Substitutions in a minibinder against a WXG100 family protein

The target was a WXG100 family type VII secretion target from Actinomycetota, possibly one domain of it.

Target sequence: MGTGHADQAVWADAEARIRAEIRRLDDIVDGLRSGTARLHWQGPGAGRFRWRTDRRVRELHDQRATLTLLLSLCGRAGAAVRTGEKK

Starting binder: RSIRKAIKKFFKKIDRRAKDMDDKSKRKFLRKLLKWVFRRLRSAIRKLIKILKKALKDIDEPKDPNEDVQKFRKSIKKLIKKYIKLYKKELKKL

Computed backbone of the complex, before any changes:
């Protein structure tokens, strides 16, 4: 009984930590995209700046995909702990 | 080699072990899996920090006198620096 509650709490904590990291990452991506999209910049190099920003956003999305897979793994493992505790 | 392959492998092991394992073996497997998850989380955070540092460099180029560009750069750099500090803090806790 106490062991089962501790195991569930540990997996829930891992999920919460990963969700928080995804939210922080989403804040950064939203800031980059919305700011760049609303920026009325027509000077030299504006296209290169947007291309570089888009590249960083794609790299961040790759890490977001990894975090999402880890989150799914934690959810599956947490469900296995809950299933093992049922009669 | 791929983290996706490793995760799919663990999905299969979780399903198998949930069905047919005694409680002792199941707890041992889940503890090892949790350690692995945190190792991957740390690795992902390190990569995020590297990407954000590259973004800080990208944001400053090319130079432009436009005040809206300068305002955007100042604002987004502040946000990126904030999250680099937070990610470094989380890395020390993990």
């Amino acid at each position: 009984m106490g062991t089962g509650h501790a195991d569930q709490a540990v997996w829930a904590d891992a999920e919460a930590r990963i969700r928080a990291e995804i939210r922080r990452l989403d804040d950064i991506v939203d800031g980059l995209r919305s700011g760049t999209a609303r920026l009325h910049w027509q000077g030299p190099g504006a296209g290169r700046f947007r291309w570089r920003t888009d590249r960083r956003v794609r790299e961040l999305h790759d890490q977001r995909a990894t975090l999402t897979l880890l989150l799914s793994l934690c959810g599956r493992a947490g469900a296995a702990v809950r299933t093992g505790e049922k009669k | 080699r791929s983290i996706r392959k490793a995760i799919k492998k663990f999905f299969k092991k979780i399903d198998r072990r949930a069905k047919d394992m005694d409680d002792k073996s199941k707890r041992k497997f889940l503890r090892k899996l949790l350690k692995w998850v945190f190792r991957r989380l740390r690795s992902a955070i390190r990569k995020l920090i590297k990407i954000l540092k590259k973004a800080l460099k990208d944001i400053d180029e090319p130079k432009d006198p436009n005040e809206d560009v300068q305002k955007f750069r100042k604002s987004i750099k502040k946000l990126i620096k904030k999250y680099i500090k937070l990610y470094k803090k989380e890395l020390k806790k993990l």

All structures and binding effects here were predicted by computation, not measured.

The V37->Y + L41->R + F72->M + E90->A mutant's predicted grip was about as tight as the starting binder's, which remained the parent sequence. In helix 2, V37 had touched only target C74, whereas tyrosine also reached W11, A14, L70 and L73. R41 stayed against target I18 and paired with E21, but sat near the like charge of R17. In helix 3, M72 kept the old contacts, while A90 gave up salt bridges to target R17 and R24. Gains and losses may have cancelled.

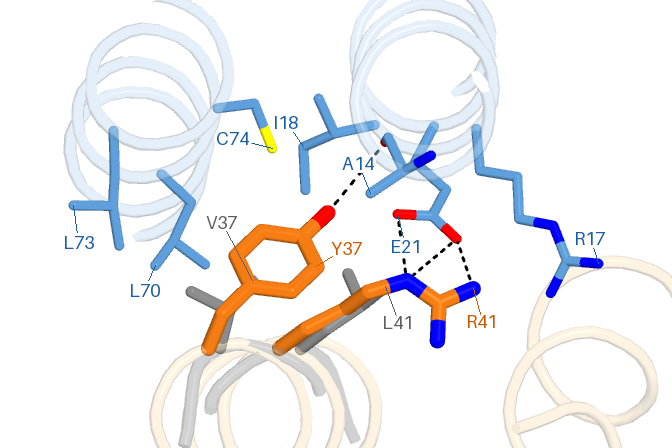
V37->Y and L41->R near target A14, R17, I18, E21 and C74, with old side chains gray, new ones orange and target residues blue. In every panel, a dashed line is a polar contact in that particular model; the text goes by what most predictions agree on, which may be fewer bonds.

Following D15->Y + R40->K + L41->V + N66->R, the modelled complex was about equally stable, so the parent stayed. Y15 in helix 1 traded a salt bridge with target R76 for simple contact, suggesting that this charge pair was dispensable. K40 still lay against target L70, V41 touched I18 and L67, and R66 in the loop hydrogen bonded to the H40 backbone.

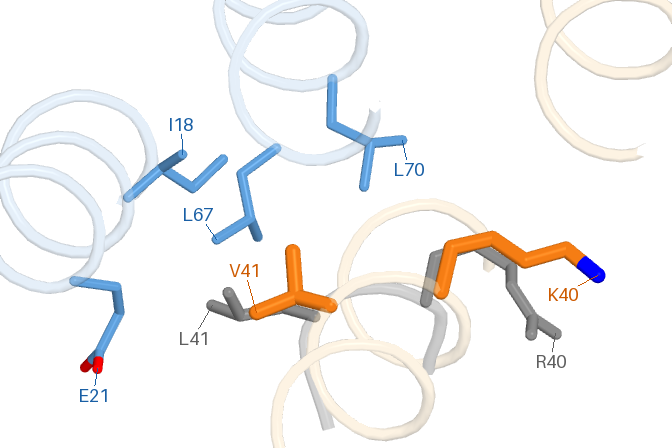
L41->V and R40->K beside target I18, E21, L67 and L70.

A55->G + F72->R + R73->A + I76->P was expected to weaken the complex and was dropped. The binder took a different pose. F72 had covered target G35, L39 and F49, but arginine met H40 instead, and P76 moved from G31 and L32 to L39 and W41. G55 lost target R56, and A73 had no lasting contact. A charge on a nonpolar patch and two poor helix formers were all plausible causes.

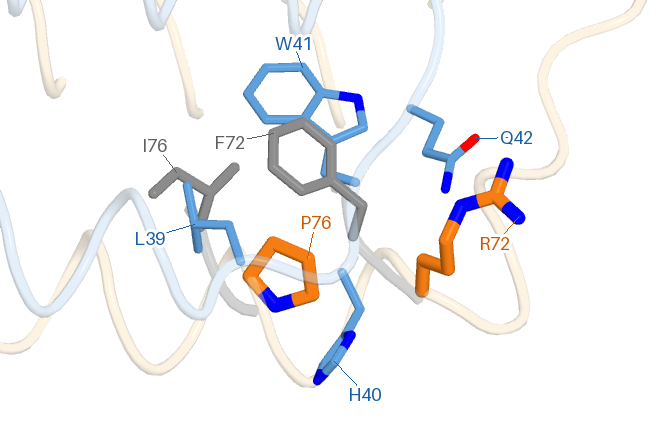
F72->R and I76->P near target L39, H40, W41 and Q42, with the parent overlaid on the mutant's pose.

For R4->K + I14->Y + L33->S + L86->A, the predicted interface was about as good as the parent's, and nothing was kept. K4 still touched target L69, and Y14 moved from R76 and A77 to A80. The small, polar S33 held target W11 but lost L73, which binder V37 picked up, perhaps compensating. A86 rested against target R24.

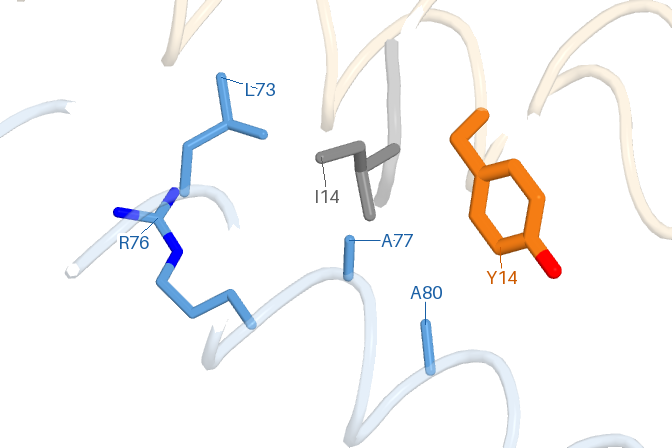
I14->Y among target L73, R76, A77 and A80.

The I3->S + I14->Y + K26->Q + L94->Q mutant was predicted to hold on about as tightly as the parent and was set aside. Binder positions 3 and 26 only grazed the target before and after. Y14 again left target R76 and A77, and Q94 largely let go of R17, so these outer contacts apparently mattered little.

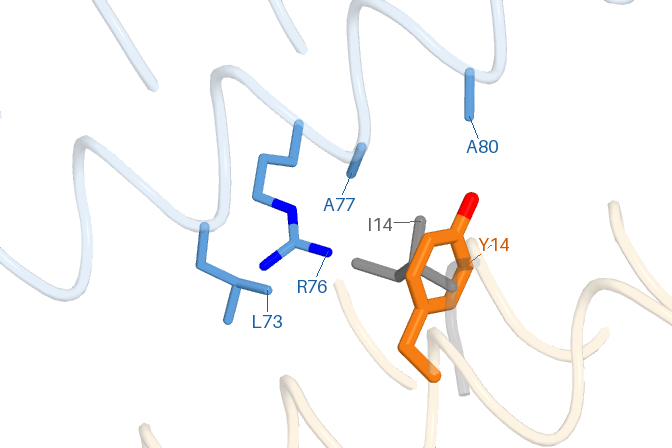
I14->Y near target L73, R76, A77 and A80.

After L33->A + L34->Y + F38->R + R73->Y, computed stability was about the same, and the parent stood. A33 kept target W11 but not L73, and Y34 covered V10 and W11 as leucine had. R38 lost the contact with target A14, while Y73 settled against F49. This end of helix 2 seemed tolerant of side-chain size.

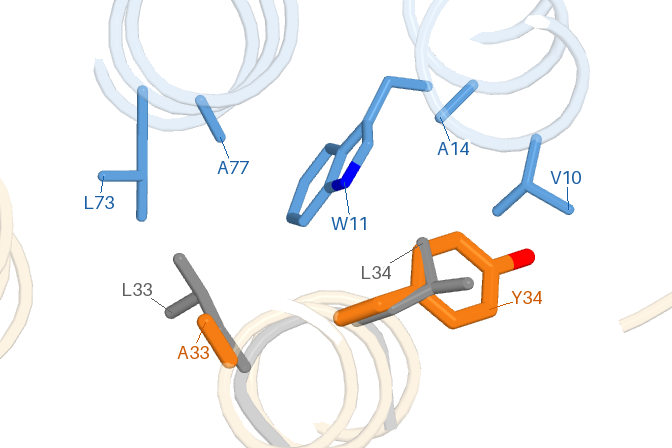
L34->Y and L33->A beside target V10, W11, A14 and L73.

F11->W + R40->V + I45->G + N66->H was expected to leave binding about unchanged and was not adopted. W11 in the binder met the same target S72, L73 and R76 as phenylalanine, so the larger ring found no new partner. V40 retained target L70, suggesting that this contact needed no charge. G45 nearly lost target E21, and H66 made no lasting contact.

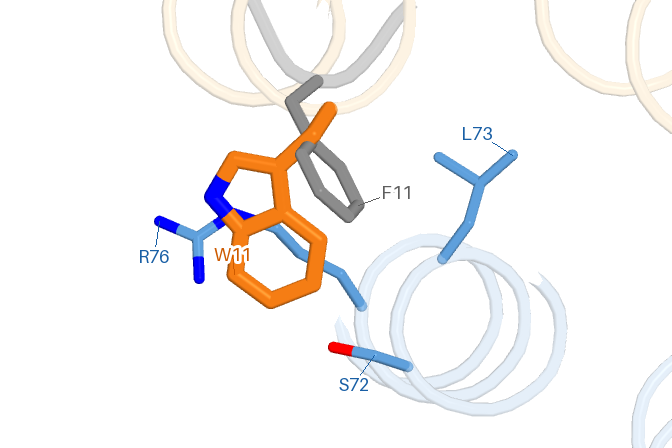
F11->W against target S72, L73 and R76.

The modelled interface of D15->Q + D58->Y + P62->F + E90->D came out about level with the parent's, which stayed. At the end of helix 2, Y58 exchanged a salt bridge with target R56 for broad contact with F49, R52, T53 and R56, including hydrogen bonds to T53. In the loop, F62 kept target W41 and swapped G45 for F49. Q15 and D90 lost salt bridges to target R76 and R17 respectively, possibly offsetting those gains.

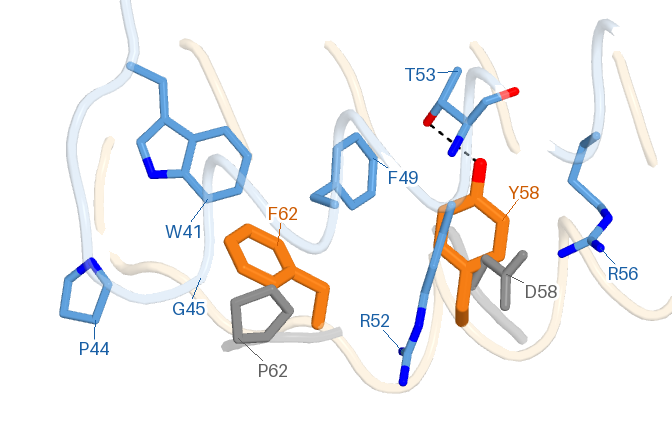
D58->Y and P62->F near target W41, F49, R52, T53 and R56.

The K47->Y + K54->E + P62->V + L79->Y mutant's predicted grip was essentially no tighter or looser, so it was not carried forward. Y47 kept target Q63, and E54 removed a like-charge pairing with R56. V62 reached target W41 and F49, and Y79 met I28 and G31 while hydrogen bonding to the D27 backbone. These favorable-looking contacts did not explain the flat result.

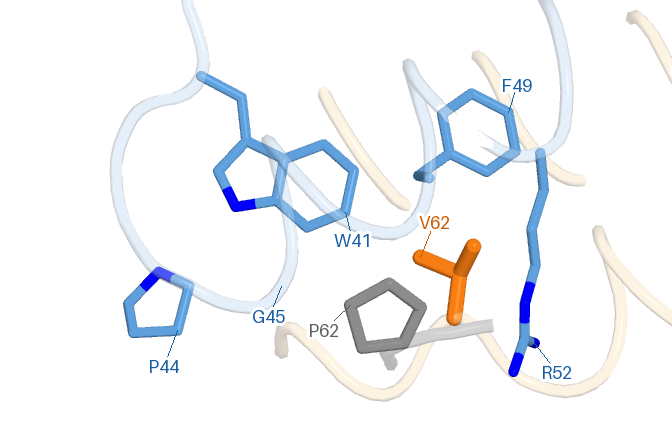
P62->V beside target W41, G45 and F49.

Following I7->L + I14->P + V37->K + Y87->R, the complex was predicted to be far less stable, and the mutant was discarded. It could not be placed reliably on the target, leaving no new contacts to read. Proline may have disrupted helix 1, and lysine put a charge where V37 had met target C74. R87 also removed a ring that had lain against target E21 and R24. No single cause could be separated out.

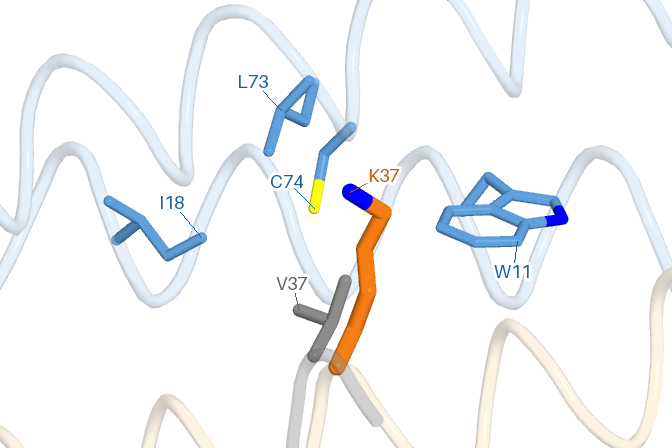
V37->K with target W11, I18, L73 and C74.

I51->D + D58->Y + E61->Q + D64->Y was expected to weaken the complex greatly and was rejected. The binder docked differently: I51 had sat on target E59 and L60, but aspartate paired with distant R17. Y58 moved to target D7 and V10, Q61 lost R52, and Y64 lost the hydrogen bond to W41. Since D58->Y had been tolerated earlier, likelier causes were placing an acid beside target E59 and L60 or losing the contacts around the loop.

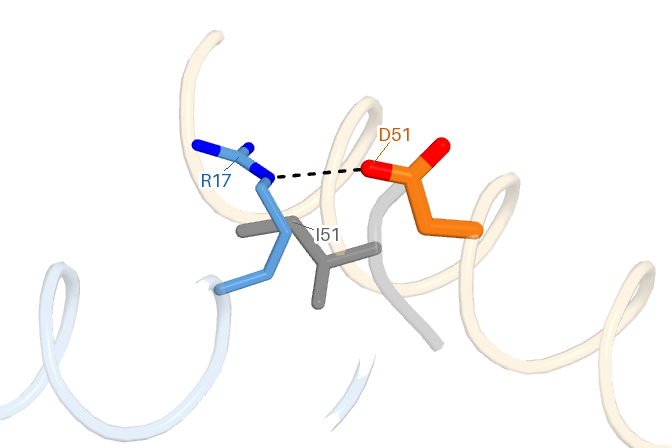
I51->D and target R17, with the parent overlaid on the mutant's pose.

With L41->M + I51->F + E90->D + L94->E, the computed interface was about equal to the parent's, and the parent was retained. M41 kept target I18. F51 touched target E59 and Q63, while binder L48 and L52 took over L60, perhaps preserving its nonpolar cover. D90 and E94 both drew away from target R17.

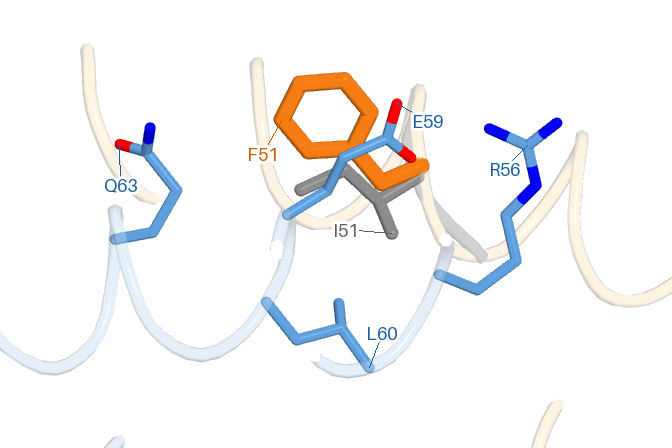
I51->F among target R56, E59, L60 and Q63.

The L48->F + D58->N + I59->F + I76->V mutant's predicted grip was far looser, and it was dropped. F48 added target L67 to L25 and Q63, and F59 still met F49. However, N58 lost the salt bridge to target R56, V76 only brushed L32, and binder P62 and D64 lost interactions with W41. The two new rings may have crowded the interface. The salt bridge alone was a weak explanation, since D58->Y had once lost it harmlessly.

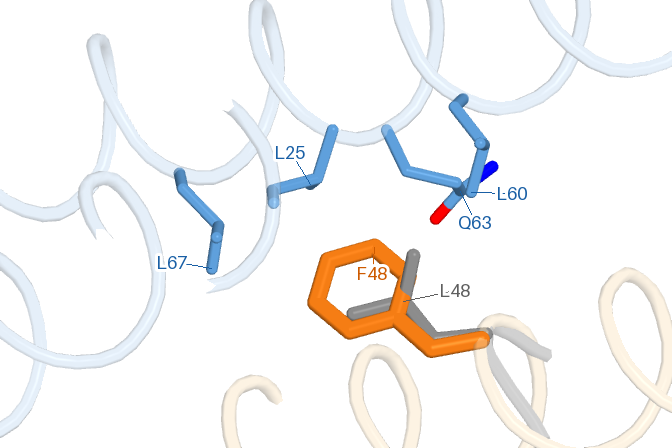
L48->F beside target L25, L60, Q63 and L67.

After I14->F + L30->I + L33->I + I51->W, the modelled complex was much less stable, so the parent stayed. The pose shifted, with W51 leaving target E59 and L60 for F49, R52 and R56. I30 kept target W11, I33 moved to L70, and F14 kept only A77. Binder F10 and F11 also lost contacts. Phenylalanine had been accepted at 51, so tryptophan may have been too large, though it was never tested alone.

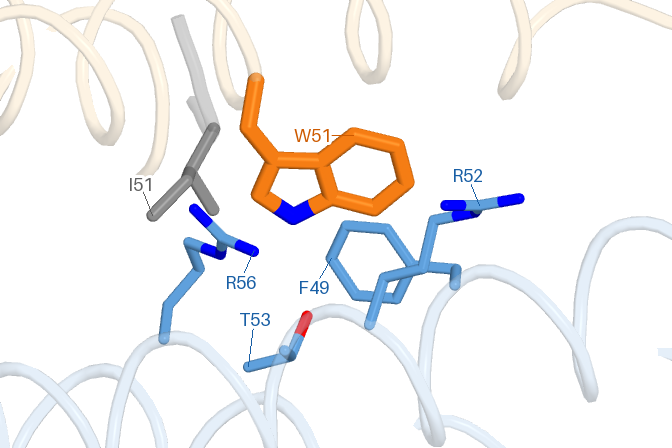
I51->W near target F49, R52, T53 and R56, with the parent overlaid on the mutant's pose.

R27->E + L41->T + R73->V + Y87->W was expected to leave the complex about as it was, and none of it was kept. Binder positions 27 and 73 went from marginal contact to nothing lasting, and T41 only skimmed target I18. W87 lay against target R24 and L25 and hydrogen bonded to E21, apparently doing much the same job as tyrosine.

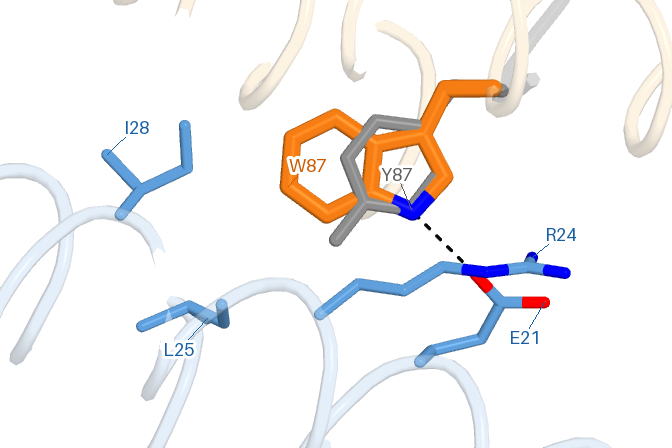
Y87->W beside target E21, R24, L25 and I28.

For L41->F + D58->E + I59->V + E90->V, the predicted interface was better, and this mutant became the parent sequence. L41 had touched only target I18, but phenylalanine spanned R17, I18, E21 and L67, plausibly filling space that the other residues tried there had not. E58 preserved the salt bridge to target R56, and V59 kept F49. V90 gave up two salt bridges but replaced a like-charge pairing with target E21 by direct contact. Credit could not be assigned to one substitution.

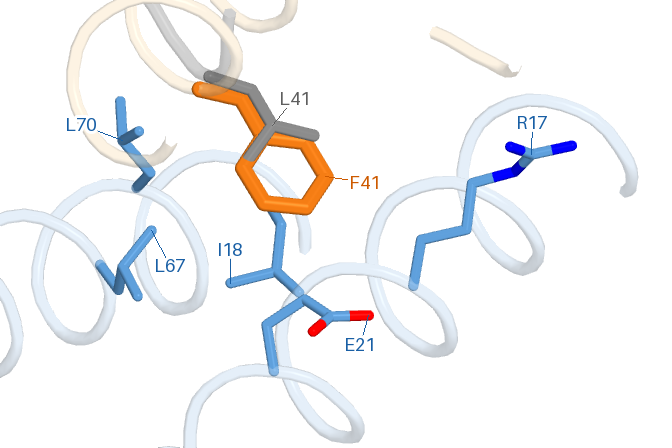
L41->F among target R17, I18, E21, L67 and L70.

The F11->I + P62->I + Y83->H + L94->I mutant's predicted grip was tighter than the new parent's, and all four substitutions were kept. I11 retained target S72, L73 and R76, and H83 kept I28 while losing R24. I62 lay against target W41 and F49, and I94 made fuller contact with R17. Binder R4 gained a salt bridge to target D62. That bridge and the contact from 62 to F49 had also appeared in neutral mutants, so the contacts did not fully explain the gain.

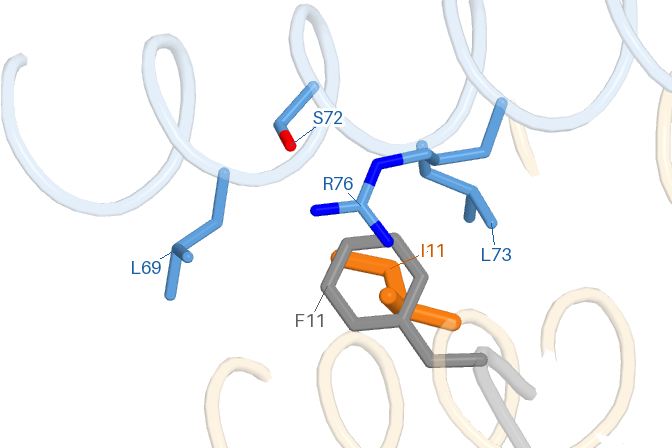
F11->I against target L69, S72, L73 and R76.

That mutant was the best overall, with a confidently predicted interface. It carried F11->I + L41->F + D58->E + I59->V + P62->I + Y83->H + E90->V + L94->I relative to the start.

Final binder: RSIRKAIKKFIKKIDRRAKDMDDKSKRKFLRKLLKWVFRRFRSAIRKLIKILKKALKEVDEIKDPNEDVQKFRKSIKKLIKKHIKLYKKVLKKI

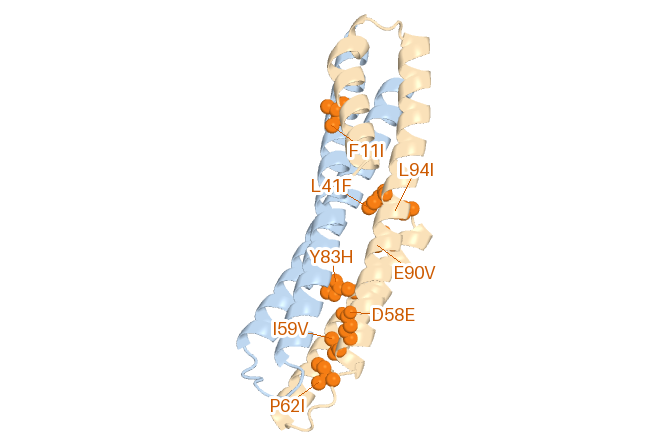
The final complex, with the target pale blue, the binder pale orange and side chains that differ from the start as orange spheres.

Overall, the predictions favored a long, mostly nonpolar contact surface across all three binder helices. Binder I7, I11, L30, L33 and V37 covered the target's patch around W11, L70 and L73. An aromatic ring at 41 reached target I18 and L67, and medium-sized aliphatic residues at 48, 51 and 52 met L25, L60 and I28. Nonpolar residues at 59, 62 and 72, with a hydrogen bond from D64, held the region around target W41 and F49. An aromatic at 87 and aliphatic residues at 90 and 94 suited target R17, E21 and R24, probably through the carbon portions of those side chains. An acid at 58 complemented target R56, although several salt bridges, including that one, proved replaceable.

The predictions disfavored mutants with proline inside a helix, a charge at nonpolar positions 37, 51 or 72, tryptophan at 51, or phenylalanine at both 48 and 59. Each came with other substitutions, so these are suspects to avoid rather than isolated causes.